# Side-chain choices in a minibinder for dephospho-CoA kinase

Dephospho-CoA kinase catalyses the final step of coenzyme A biosynthesis. The target here was the enzyme from Synechococcales, or possibly one domain of it. Its binding site was largely helical, with several loops, and mixed hydrophobic patches with charged side chains.

Target sequence: MSPSARWNSQQRRIGLTGGIATGKSSVGRYLAALGLPVLDADRFAHEALAPGSKGEAAVLKRYGPRVAAPSDSTIEGSKNNSGINRKALGSIVFNAPDELLWLEQLIHPYVRARFDEALVGLNDEPTVVLMIPLLFEANLTGLCSEVWVVHCQPQQQIERIQKRDGLNEAAAKARIDAQWPIAQKQELADQLIDNSGDAGRWDEQIQRLLDTPTGLQTSEELGENP

Starting binder, 79 residues in three helices: MKFMRKSFDLIRELIIQQKAGEITKEEVLVDYDELAKELFQGLVKYYEDNGIDDVDLFNRDFYLILLVLTLFRMAIDSN

Backbone model:
């Protein structure tokens, strides 16, 4: 845990999380549109093997062209998130424990450095939003002064995964089962954002939550309620 | 895919024990390495057992495991 059980400096650090397909990314985009800086940890892990990265170069050097993405995926009509064919890479590393360790060691320091750099770069901001996947499962709530959980109905999660990913119901449920149940996260949250409505009717909720910080201490204590 | 949640929960438990001073960082990393290998083996086995050959879906699961393992390493190191 960073400095303590909860982030206890003057900076408000909103940990924004939820379950798979509960809509936390939409809430994050809304907060960014309000002018709040949003740190999205998914972007750091994505960058580690992105085209042009040191990670891409190291993976290509070690494994050769068999893990390269097709060349036509780099420019027009491209949708390749990296220059690495990740399934080919995955097939190599799952049967070779030393290769798995090598890959983890390659990626881990990059994500750490980017995360630390992003936090330092935000030190002067009064309020920041931290979007960390699996925040509770990874035991990282200590990075946040308060934790907001975006939730919806379990059946909505299933339906949203099915539409988004083209999965049948059993496969969608399998993805949900990879994480803690949303109800467990709701019990541990400092604040709840209800995304069970049709149009994401949480904007008034967010405004109220932004106006009423929780868990935050100033150097003068609390008490000045504007 | 309960194998993922179970492995994540075991690693989380190790970190809690570490922060309570019950085990060392080195002891945590030994068990972490074994659980990390089991996660990737479990992912491949899941796709094989269910006959799934969707590359984009596999990559998303694989990538998620890599990210979460990195976050766990950050937690282990942040003592």

All structures and outcomes were computational predictions, and none was confirmed by experiment. Each variant was made from the best design so far, called the incumbent, and compared with it. Mutations always refer to the binder, and target residues are identified as such.

## The helix 2 flank and the ends of helix 3

With A36L, computed binding went down. The alanine in helix 2 had no consistent partner, whereas leucine reached target L101 and E104. Placing a hydrocarbon beside a carboxylate may have been costly, but in any case added contact did not ensure a better design.

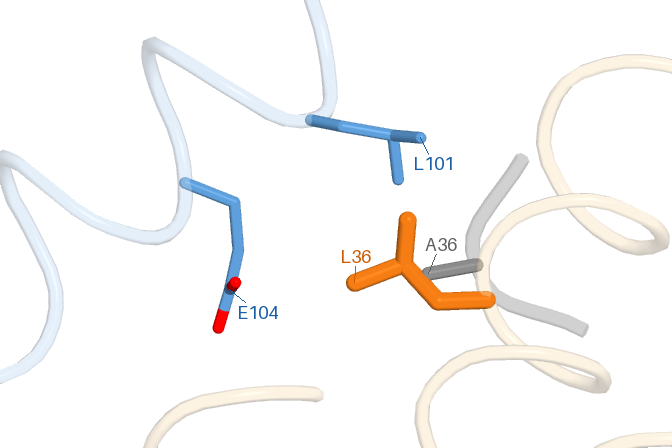
A36L beside target L101 and E104, with the old side chain in gray, the new one in orange and target residues in blue. Each close-up shows one of several predicted models, with close polar atoms joined by dashes; only those that persist from model to model count as bonds in the text.

The double mutant L57K/F72K was predicted to bind far more weakly than the start. Early in helix 3, position 57 exchanged target L167 and R175 for target D165. Near the other end, lysine only grazed target E137 and A138, against which F72 had rested, and binder R12 lost its hydrogen bond to the backbone of target F136. Either lysine could have been responsible.

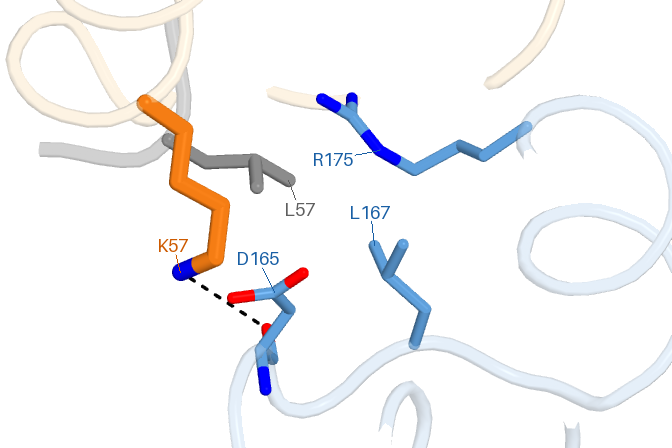
L57K with target D165, L167 and R175.

L57A left computed binding essentially unchanged, although alanine scarcely reached target L167 and R175. The leucine's packing therefore seemed dispensable, suggesting that the previous loss came from introducing lysine here, from replacing F72, or from both. The starting design remained the incumbent.

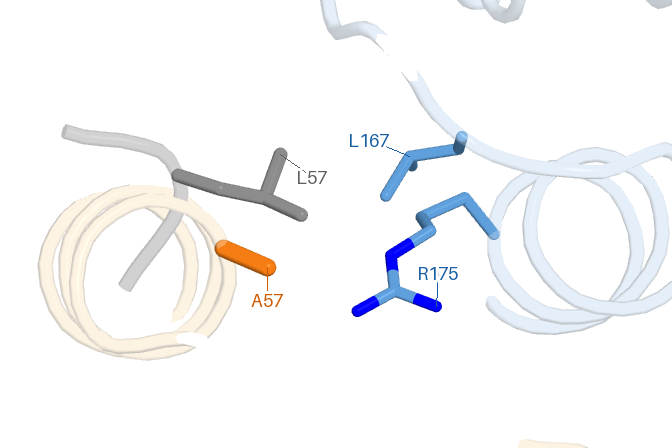
L57A with target L167 and R175.

## The central faces of helices 2 and 3

Y63F/L67F improved the modelled interface. In helix 3, F63 kept the tyrosine's contacts with target A45 and H46 and added target L49 and R86. F67 stayed against target P133, left target D42 and reached target A41, A45 and V111. The larger ring plausibly filled this hydrophobic patch better, but the binder also shifted, and neither mutation was tested alone. This variant became the incumbent.

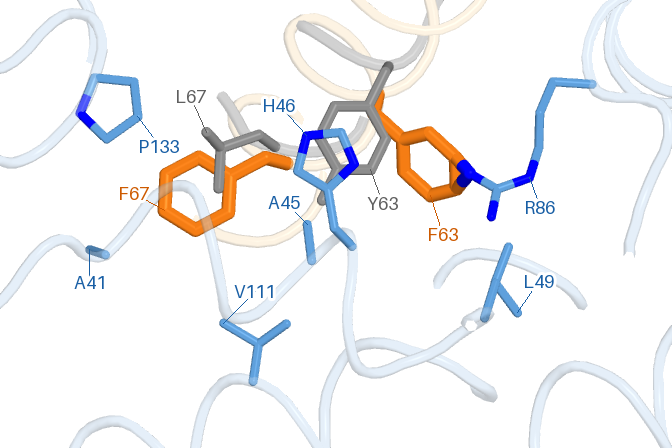
Y63F/L67F among target A41, A45, H46, L49, R86, V111 and P133.

V44M, in helix 2, made no appreciable difference to computed binding and was not kept. Valine and methionine both lay against target F94, so the longer hydrophobic chain apparently did the same job.

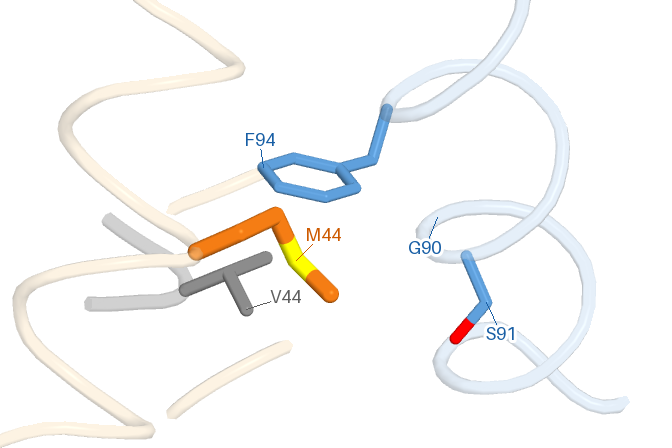
V44M near target G90, S91 and F94.

With F62Y/R73I, the modelled interface deteriorated sharply. Binder F62 had nestled against target L89, G90 and V93. Tyrosine instead hydrogen-bonded to the backbone of target L100 and E104, and the binder moved. Position 73 made only marginal contact before and after. The hydroxyl's need for a polar partner may have drawn the ring from its nonpolar seat, although an effect of R73I could not be excluded.

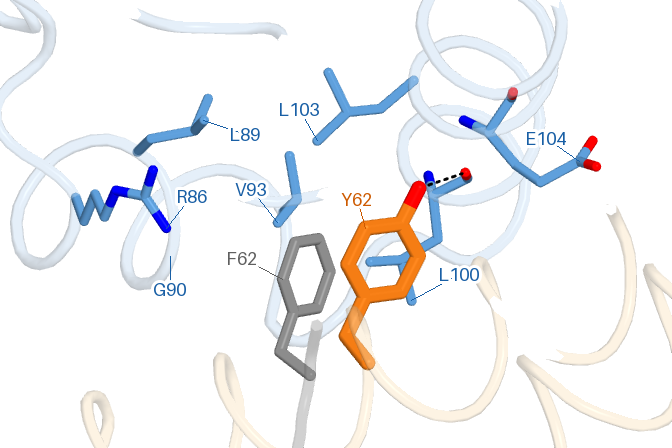
F62Y among target R86, L89, G90, V93, L100, L103 and E104.

F40I was predicted to bind about as tightly as the incumbent and was set aside. This helix 2 position kept target L100 and traded target F94 for V93 and P97. One set of hydrophobic contacts seemed to compensate for another.

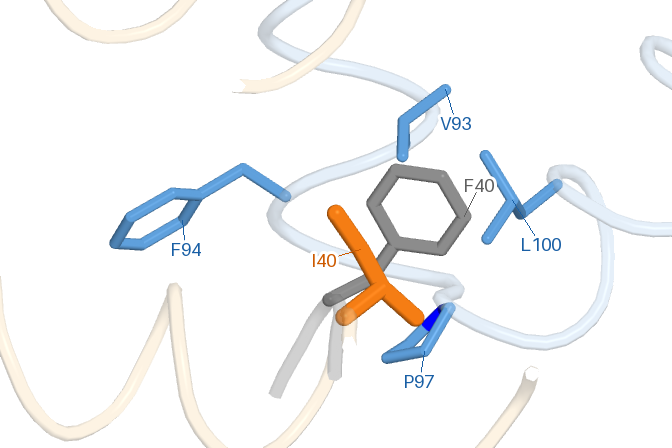
F40I with target V93, F94, P97 and L100.

D61S/V68F sent computed binding steeply down. Serine could not maintain the salt bridge from binder D61 to target R175. Phenylalanine at 68 touched target L134, as valine had, and the binder settled in a different position. Lost charge pairing and crowding by the ring were both plausible causes.

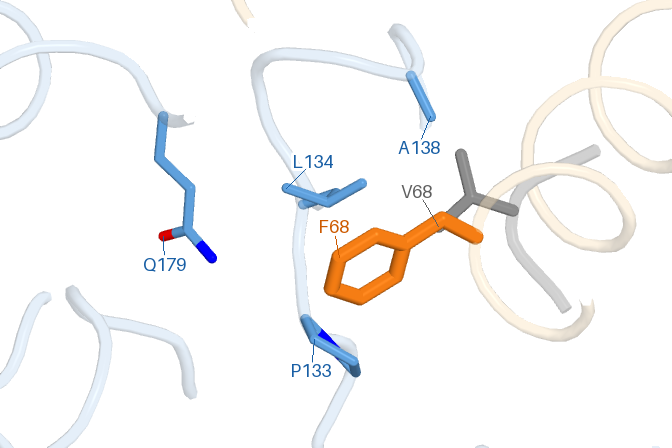
V68F with target P133, L134, A138 and Q179.

The V44L/D61E variant was predicted to bind more weakly. Leucine retained target F94 and added target L100, while glutamate preserved the salt bridge to target R175, so the local contacts did not explain the decline. Elsewhere, binder Y46 lost its hydrogen bond to the backbone of target A171. The earlier tolerance of methionine at 44 cast some suspicion on the longer acid, without isolating it. Y63F/L67F remained the incumbent.

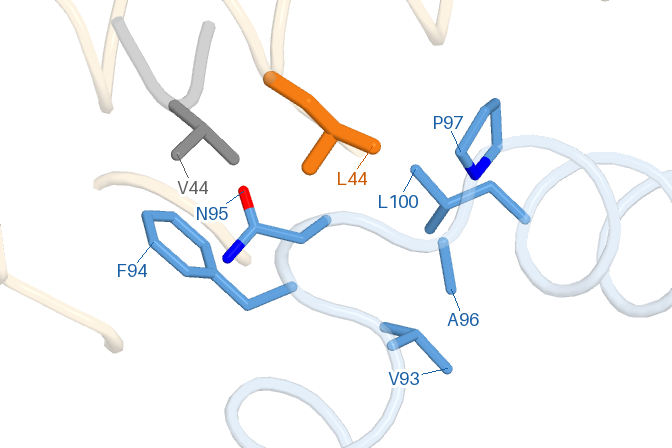
V44L near target V93, F94, P97 and L100.

## Helix 3 and its polar neighbours

On mutation F63D, computed binding went up. The phenylalanine had lain against target A45, H46, L49 and R86. Aspartate gave up the alanine and leucine contacts but formed a hydrogen bond with target H46 and a salt bridge with target R86. A carboxylate appeared to suit these polar partners better than a ring did. D63 was carried forward with F67 in the new incumbent.

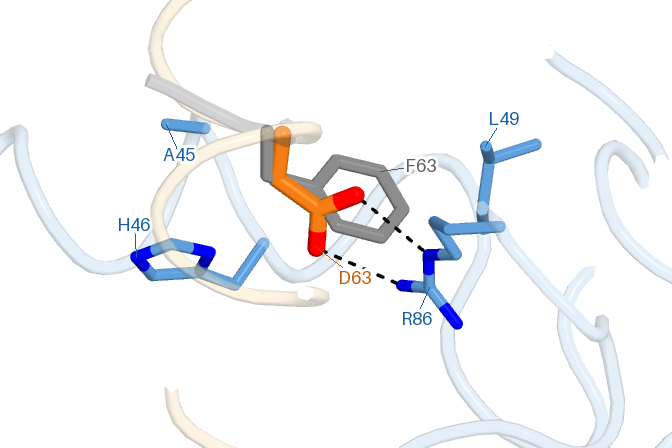
F63D with target A45, H46, L49 and R86.

L64Y caused the modelled interface to deteriorate. Leucine had covered target P133 and L134, whereas tyrosine kept only the latter and hydrogen-bonded to target Q179. Binder Y46 also lost contact with target A171 and R175. The new bond apparently did not repay the disturbed packing.

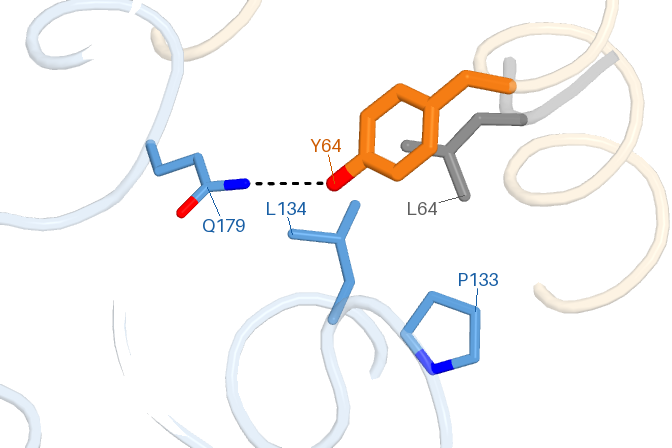
L64Y with target P133, L134 and Q179.

For L69K/F72R, predicted binding was much weaker. Position 69 left target F94 for a salt bridge with target E104, while binder Y32 lost its hydrogen bond to that glutamate. R72 stayed against target A138 and bonded to its backbone. Both variants with a positive charge at 72 had thus fared badly, consistent with a preference for a hydrophobic residue, although each carried a second mutation.

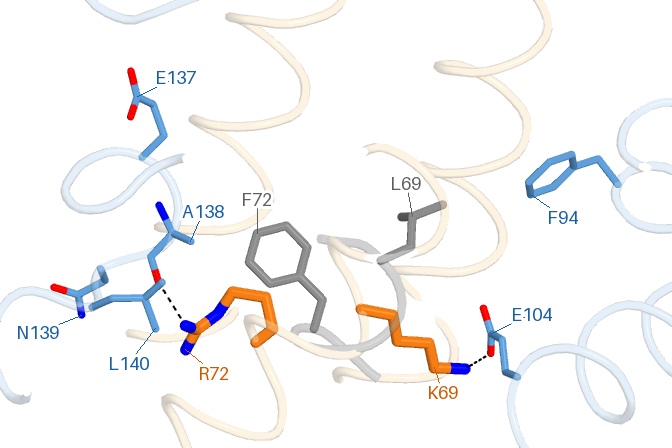
L69K/F72R with target F94, E104, E137, A138, N139 and L140.

After R60S, computed binding held steady. Arginine had leaned on target H46, which serine hardly reached, so that contact probably contributed little. The incumbent kept R60.

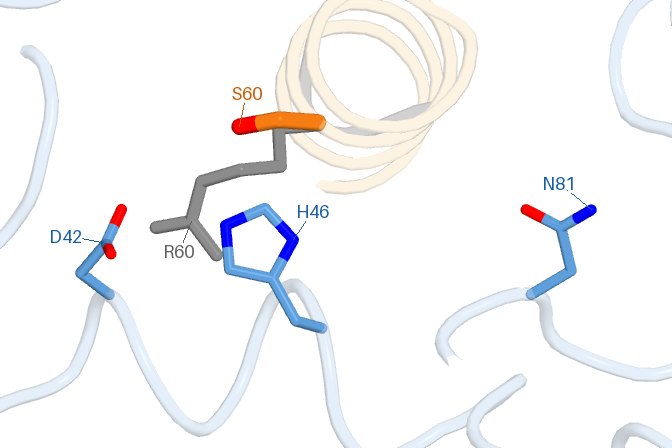
R60S near target D42, H46 and N81.

## The acidic residues of helix 2

With E48L, computed binding dropped markedly. The glutamate had formed a salt bridge with target K87, and leucine found no lasting partner. Binder F40 also lost contact with that lysine. Because this was a single mutation, it pointed more directly to an important charge pair than the double mutants could.

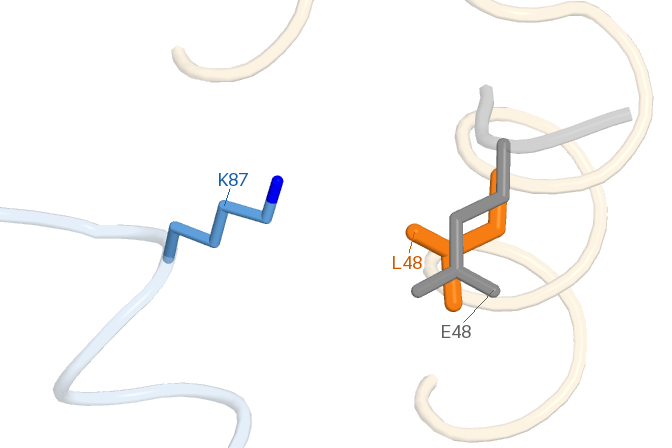
E48L with target K87.

D33R left the modelled interface about as good as before and was not adopted. Both side chains rested against target P97 without forming a salt bridge, which may explain why reversing the charge mattered so little.

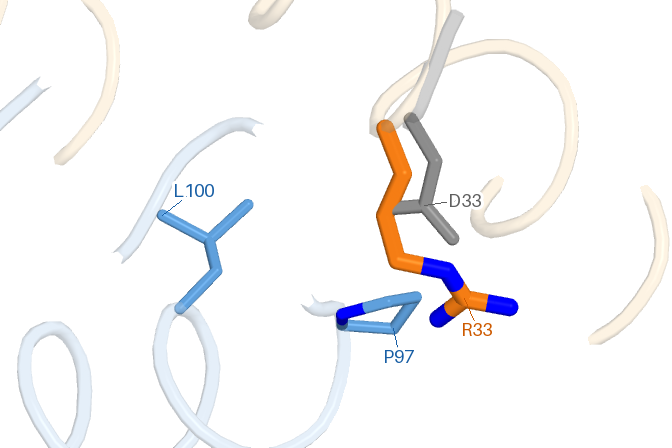
D33R near target P97 and L100.

## The whole interface

The best design was the incumbent established by F63D. It differed from the start by Y63D/L67F and was predicted to bind far more tightly, with a confidently modelled interface.

Final sequence: MKFMRKSFDLIRELIIQQKAGEITKEEVLVDYDELAKELFQGLVKYYEDNGIDDVDLFNRDFDLILFVLTLFRMAIDSN

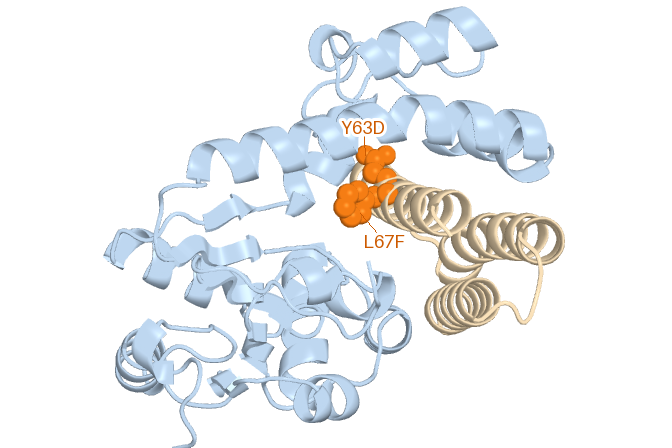
The final complex, with the target in pale blue, the binder in pale orange and the Y63D/L67F side chains as orange spheres.

The predictions favored a hydrophobic helix 3 face accompanied by well-placed acids. Binder F67 sat against target A45, V111, F115 and P133, binder F62 against target L89, G90 and F94, and binder L64 against target P133 and L134. The clearest support for acids came from binder D63, beside target H46 and R86, and binder E48, opposite target K87. Aspartate at binder position 61, facing target R175, and hydrophobic residues at 69 and 72 also seemed worth keeping. Like F62 and F67, however, they were judged only in double mutants. Helix 1 contacted the target from D177 to P181, but its preferences went untested.

Binder positions 33, 40, 44, 57 and 60 each tolerated the single substitution tried. The predictions disfavored leucine at 36 or 48 and tyrosine at 64. With less certain attribution, they also argued against tyrosine at 62, phenylalanine at 68 and positive charge at 57, 69 or 72. Several of these mutations made new hydrogen bonds or salt bridges, so a contact gained always had to be weighed against the contacts it displaced.